# Fitting a nanobody to a Gordonia lipoprotein

A phenylalanine marks this site on the LpqN/LpqT family lipoprotein from Gordonia. It sits on a strand with an exposed backbone edge, beside a helix bearing both hydrophobic and acidic side chains.

Target: MSIALTRFIVDSSVDVNDLLDHAFVESRGLPGWIEDRADRFPVSNRTEGGTIQAGRWVGPDGRSRYLANKDVLYQRANVVYLLQTSATTASTSTTVQAGLQDIVVSAHLED

Starting nanobody: EVQLVESGGGVVQPGGSLRLSCAASGFIFSLYPMYWYRQAAGIERELIARIGSDGTTNYVDSVKGRFTISRDNSENTMYLQMNSLRAEDTGLYYCAKIQYGPDRRVAKIWGQGTLVTVSS

In silico complex, binder last:
Amino acid sequence: MSIALTRFIVDSSVDVNDLLDHAFVESRGLPGWIEDRADRFPVSNRTEGGTIQAGRWVGPDGRSRYLANKDVLYQRANVVYLLQTSATTASTSTTVQAGLQDIVVSAHLED
Amino acid sequence: EVQLVESGGGVVQPGGSLRLSCAASGFIFSLYPMYWYRQAAGIERELIARIGSDGTTNYVDSVKGRFTISRDNSENTMYLQMNSLRAEDTGLYYCAKIQYGPDRRVAKIWGQGTLVTVSS
Repeated sequence: MSIALTRFIVDSSVDVNDLLDHAFVESRGLPGWIEDRADRFPVSNRTEGGTIQAGRWVGPDGRSRYLANKDVLYQRANVVYLLQTSATTASTSTTVQAGLQDIVVSAHLED
Repeated sequence: EVQLVESGGGVVQPGGSLRLSCAASGFIFSLYPMYWYRQAAGIERELIARIGSDGTTNYVDSVKGRFTISRDNSENTMYLQMNSLRAEDTGLYYCAKIQYGPDRRVAKIWGQGTLVTVSS
């Protein structure tokens, strides 16, 4: 099981809607990808929008792997940021997978 | 290394046609939405057409009905068919993709551009 949190600065040439569309595409190229969830949530007073994705894929060892991603776009001082939260497990337990997704969904940067 | 190489630009009379190509390498082309931009002298680059990995297309109003974006995932190539060309279509044409950079920046990367000149 691993969890990663990464923050990117988004260049002004990148349209945020295109970036949110891109969020789903990279996982869909993983071997044997089966998508369980792909939700997009709209702009709010705190974010420029975001995505939640979850699914399963076949790792290099031939084992099933669960993946959950949350991408959030937000603006501070006229700079657009992307916060990526990603978590994976080799566990096939739906209870473990749901708990991992909950962790990913709850992630955010402190103000 | 990611590379985008545009070709097919040239000089054409108003009302003429050109077909531009963007040869892509260094990434899994079929996964990425791809874009055509153009830049006229003294103006910032402007988006003109987009094609999704699923083949869905979007155009700005000024080219709609005249330009057609397409892709051939087996050849790692995107195209722009330009018909009914006008003088205001003159400029450098670039293909682009979104890139997650090594410095934790998300930006577009571009080819070198191909020049289209529409003149009588």

Every structure and binding outcome described here was predicted by computer, and none was measured. Each variant was made from the best design so far, called the template, and all mutations were in the nanobody.

## 1. Y35M+I98Y+R105V

Y35 in CDR1 lay against target D18. In CDR3, I98 touched target V14, D18 and L19, and R105 formed a salt bridge with target D11. Computed binding went down sharply, and the starting design remained the template. No reliable pose emerged, though tyrosine may have been too bulky at 98.

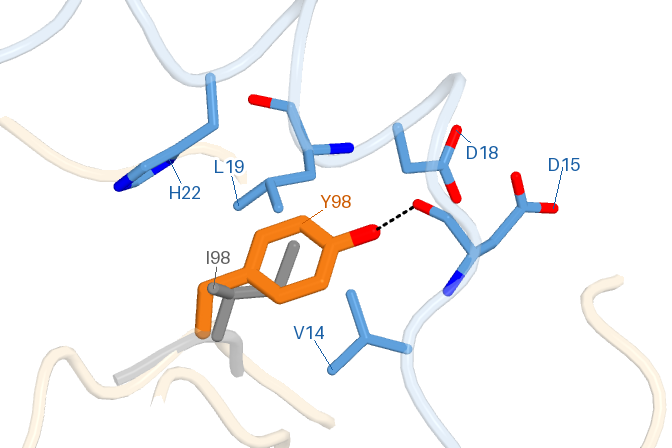
I98Y is shown near target V14, D18 and L19, with the old side chain gray, the new one orange and target residues blue. Throughout, dashed lines are the polar contacts of just the one model drawn; the text goes by what most predictions agree on, which may be fewer bonds.

## 2. L31D+Y32H+Y100K

L31 grazed target V25 and G29, Y32 touched target H22 and hydrogen-bonded to E26, and Y100 covered target F8, L19, H22 and L82. Predicted affinity was about unchanged, so the template stayed. D31 met target V25, H32 made only light contact, and V106 gained target V14. K100 kept target F8 and formed a salt bridge with E26, perhaps offsetting the lost aromatic packing.

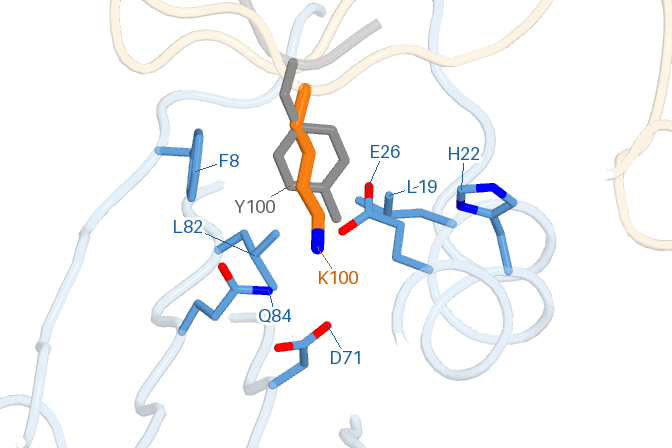
Y100K is shown with target F8, L19, H22 and E26.

## 3. Y32T+V106T

Y32 engaged target H22 and E26, while V106 nestled against target F8, V10 and L19, its backbone hydrogen-bonded to I9 and D11. The pair was predicted to be very harmful, and the binder could not be placed reliably. Threonine has valine's shape, so a hydroxyl among hydrophobic neighbours was a plausible cause, although Y32T may have contributed.

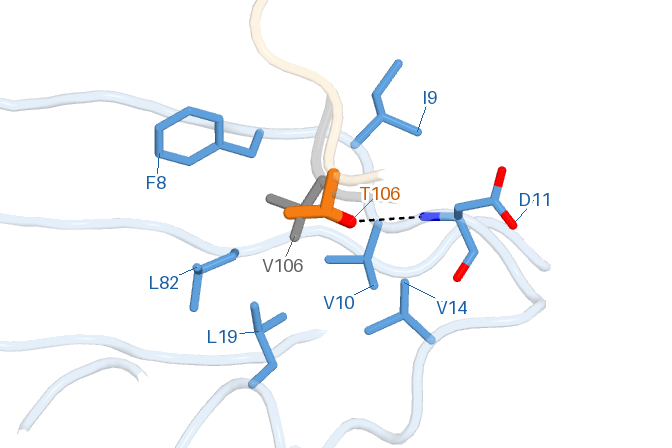
V106T is shown with target F8, V10 and L19.

## 4. Y100D+R104Y+A107S

Y100 covered the patch around target F8, R104 touched target T6 and paired with the I9 backbone, and A107 rested on target D11. Predicted affinity decreased. Y104 and S107 preserved their predecessors' contacts, but D100 lost the packing and sat near target E26, suggesting charge repulsion.

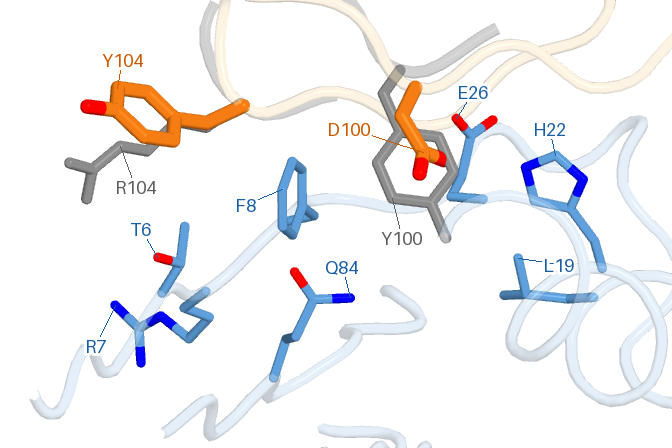
Y100D+R104Y is shown with target T6, F8 and E26.

## 5. Y100N+R105W+V106T

Y100 and V106 shared target F8 and L19, and R105 paired with target D11. This was a far poorer predicted binder, with no dependable pose. Making two hydrophobic contacts more polar probably mattered, though the tryptophan's effect could not be separated.

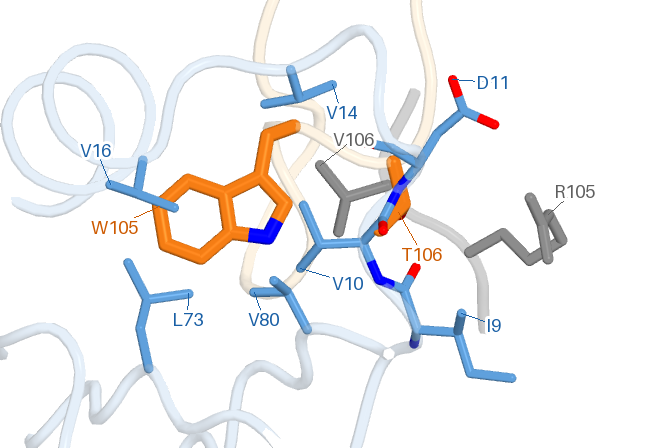
R105W+V106T is overlaid on the template's pose near target I9, V10 and D11.

## 6. Y35G+I98H+R104V

Y35 and I98 both touched target D18, while R104 ran alongside target T6 and I9. Computed binding went down steeply. The complex was too uncertain to read, but removing one ring and putting a polar one at 98 may have spoiled packing on the helix.

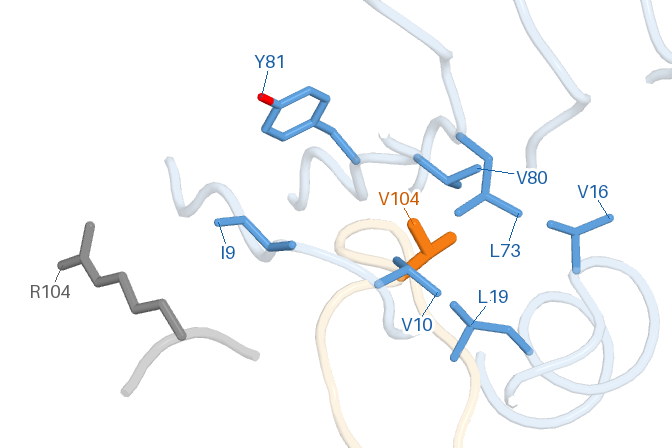
R104V is overlaid on the template's pose with target I9, V10 and L19.

## 7. Y35N+R50L+R105Q

Y35 touched target D18, R50 in CDR2 formed a salt bridge with it, and R105 bridged to target D11. The mutations were expected to hurt. N35 and Q105 barely reached the target, and L50 made no lasting contact. Binder K108 picked up target D18 and S13, and binder P33 met target H22, apparently too little compensation.

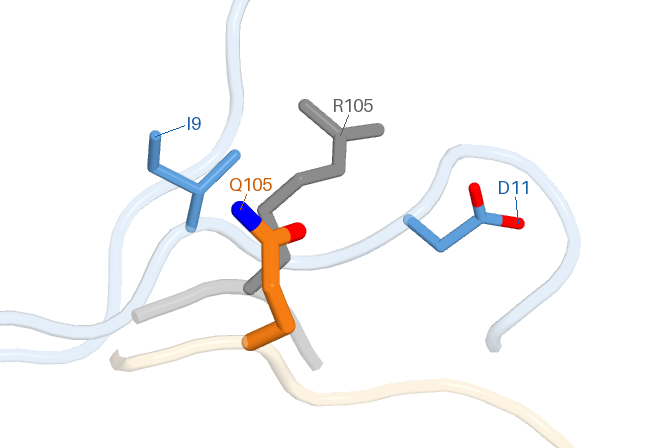
R105Q is shown with target I9 and D11.

## 8. Y32Q+R50S+V106S

Y32 contacted target H22 and E26, R50 paired with target D18, and V106 sat among target F8, V10 and L19. Predicted affinity decreased greatly, and no trustworthy pose remained. The serines probably sacrificed both a salt bridge and hydrophobic packing.

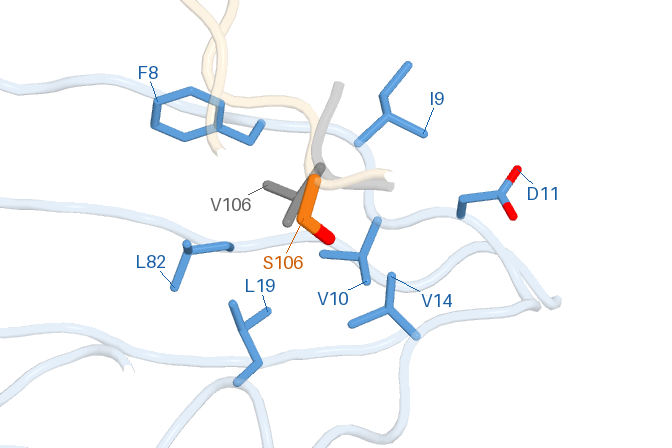
V106S is overlaid on the template's pose near target F8, V10 and L19.

## 9. I98A+Y100V

I98 and Y100 both leaned on target L19, the former also reaching target V14 and D18, the latter F8, H22 and L82. Shortening both was predicted to be very harmful. The binder found no clear placement, perhaps because the smaller side chains left the helix poorly covered.

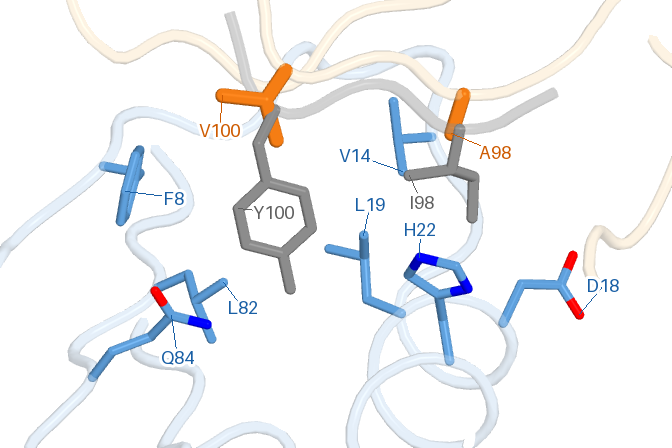
I98A+Y100V is shown with target F8, V14, L19 and H22.

## 10. Y35W+R104S+V106S

Y35 touched target D18, while R104 and V106 paired with the target strand around I9. Computed binding fell a long way, leaving no interpretable complex. Serine can still make backbone hydrogen bonds, so lost side-chain packing or crowding by tryptophan seemed likelier causes.

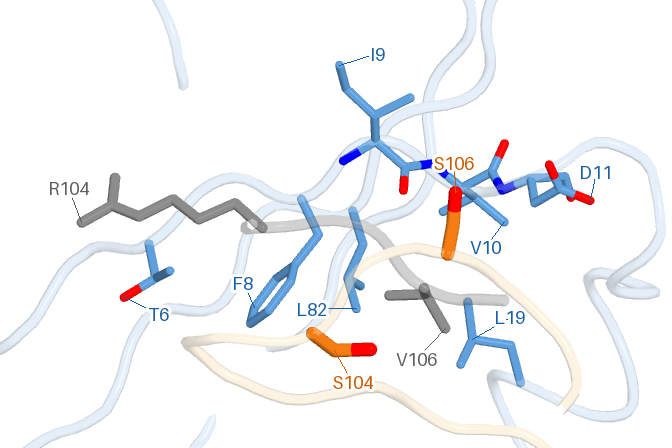
R104S+V106S is overlaid on the template's pose near target T6, F8 and I9.

## 11. L31V+R105K

L31 brushed target V25 and G29, and R105 bridged to target D11. The variant was a poorer predicted binder. V31 settled against target V25 and K105 kept the salt bridge. Binder Y100 lost target L82, but the contacts offered no clear explanation.

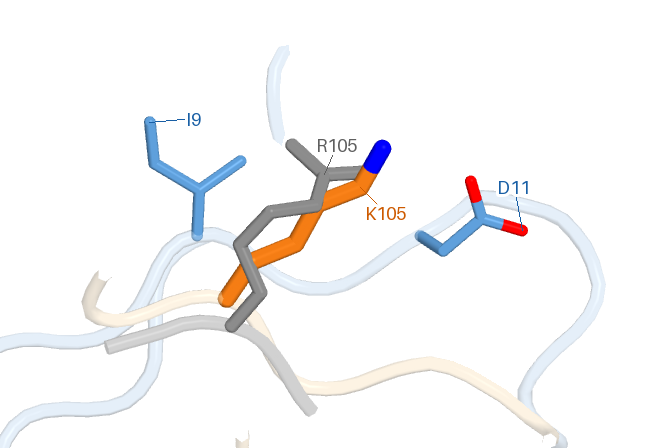
R105K is shown with target I9 and D11.

## 12. R104M+V106M

R104 lay on target T6, and V106 on target F8, V10 and L19. The methionines were expected to hurt badly, and the pose became uncertain. Hydrophobicity alone may not suffice at 106, where a beta-branched residue could better support strand pairing, though R104M was not tested separately.

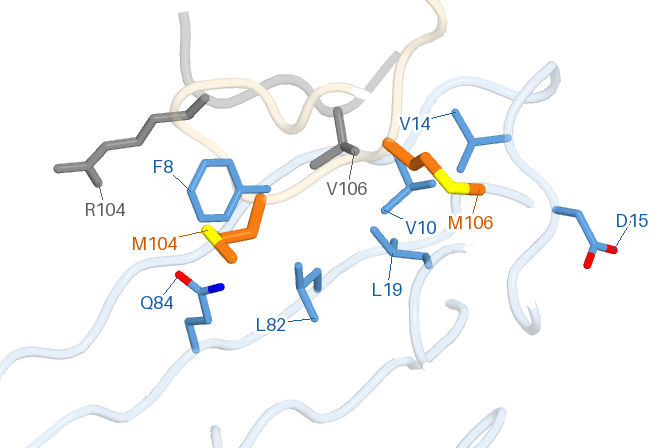
R104M+V106M is overlaid on the template's pose near target F8, V10 and L19.

## 13. R105N+A107F+K108L

R105 and A107 both contacted target D11, and K108 skimmed target S13 and V14. The set was predicted to be harmless but no improvement, so the template stayed. N105 and F107 touched only lightly, L108 packed against target S13, and V106 gained target V14. The salt bridge to target D11 thus appeared dispensable in this setting.

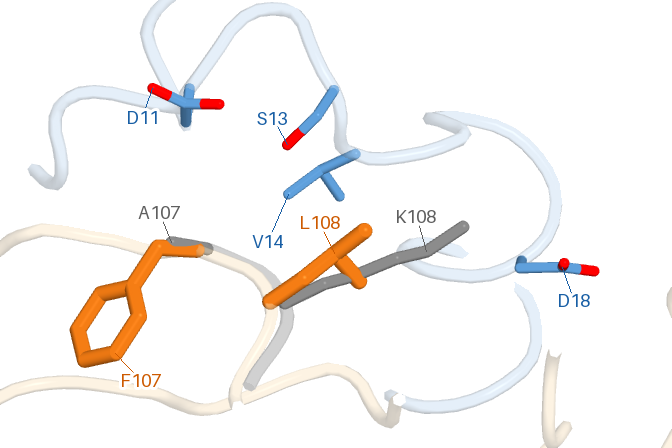
A107F+K108L is shown with target D11, S13 and V14.

## 14. I98L+R105E

I98 fitted against target V14, D18 and L19, and R105 paired with target D11. Predicted affinity decreased sharply, with no reliable pose to inspect. Glutamate may have repelled target D11, or position 98 may depend on isoleucine's exact shape.

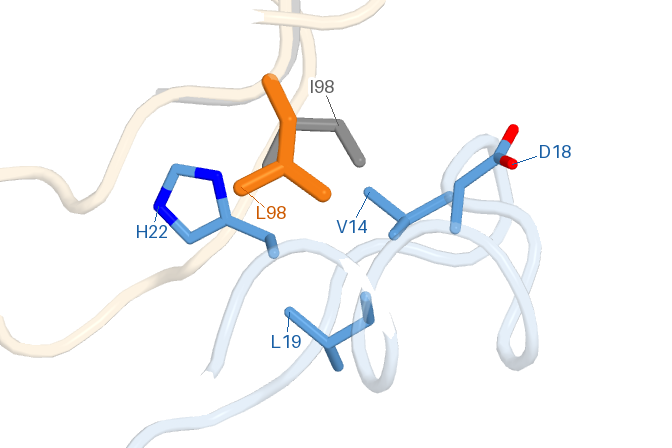
I98L is shown with target V14, D18 and L19.

## 15. Y32N+Y100H+V106I

Y32 engaged target H22 and E26, Y100 covered target F8, L19, H22 and L82, and V106 touched target F8, V10 and L19. Computed binding went up greatly, and this became the template.

I106 retained the backbone bonds and packed against target F8, L19 and now L82, while N32 and H100 made only glancing contacts. Binder L31 gained target R28 and binder K108 bridged to target D18, though I98 lost target V14 and L19. Isoleucine's extra carbon plausibly filled the hydrophobic patch better while preserving beta branching, but no variant isolated it.

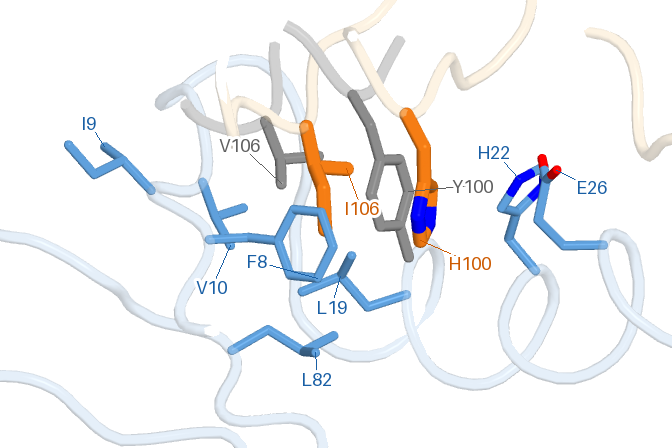
Y100H+V106I is shown with target F8, L19, H22 and L82.

## 16. P33I+G101F

P33 in CDR1 rested on target D21, while G101 in CDR3 had no persistent contact. The pair was predicted to be helpful and was carried forward.

I33 packed against target D18, and F101 still made no steady contact. Binder I98 regained target V14 and L19, binder L31 gained target V25, and binder K108 lost its salt bridge. The loops may have settled differently, but the contacts did not show which mutation mattered.

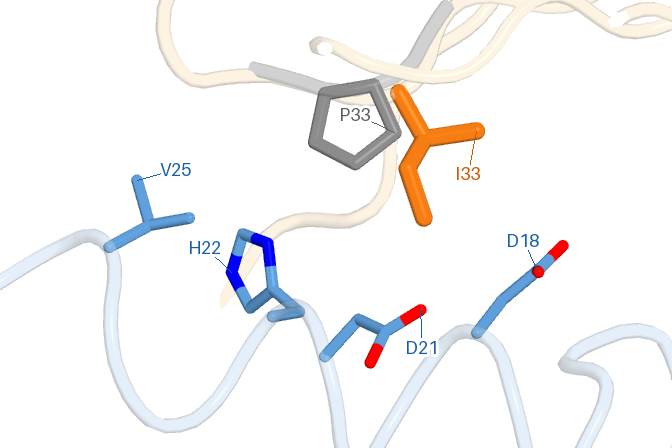
P33I is shown with target D18, D21 and H22.

## 17. I33K+H100Y+K108L

In this template, I33 touched target D18, H100 lay against target F8 and E26, and K108 touched target V14 and hydrogen-bonded to the S13 backbone. Predicted affinity increased, and all three mutations were kept.

K33 added a salt bridge to target D18, the restored Y100 covered target F8, L19 and H22, and L108 rested on target S13. Binder R50 also bridged to target D15, while binder L31 lost target V25. Better charge pairing and renewed aromatic packing may both have contributed.

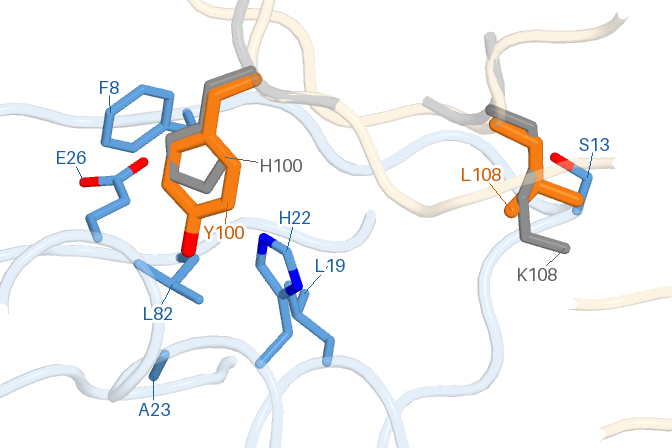
H100Y+K108L is shown with target F8, S13, L19 and H22.

## What the target wants

Variant 17 was the best overall and a far better predicted binder than the start. It carried Y32N+P33K+G101F+V106I+K108L, and its interface was modelled with confidence.

Final nanobody: EVQLVESGGGVVQPGGSLRLSCAASGFIFSLNKMYWYRQAAGIERELIARIGSDGTTNYVDSVKGRFTISRDNSENTMYLQMNSLRAEDTGLYYCAKIQYFPDRRIALIWGQGTLVTVSS

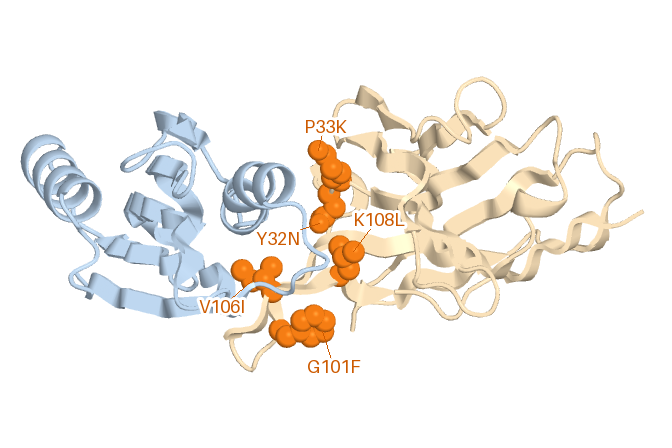
The final complex is shown with the target pale blue, the binder pale orange and side chains that differ from the start as orange spheres.

The predictions favored a CDR3 that paired with the target strand, using the backbone of binder positions 104 and 106 against target I9 and D11. At 106 they preferred a hydrophobic, beta-branched side chain, with isoleucine reaching target F8, V10, L19 and L82. Binder I98 and Y100 extended that packing over the helix, although position 100 also accommodated lysine or histidine in some combinations. Positive side chains at 33 and 50 suited target D18 and D15, supported by a hydrogen bond from binder Y35 to target D18.

The predictions disfavored every variant that put threonine, serine or methionine at 106, replaced binder Y35, R50 or I98, or placed an acid at 100 or 105, near target E26 or D11. Because mutations always came in groups, these preferences are inferences from recurring patterns.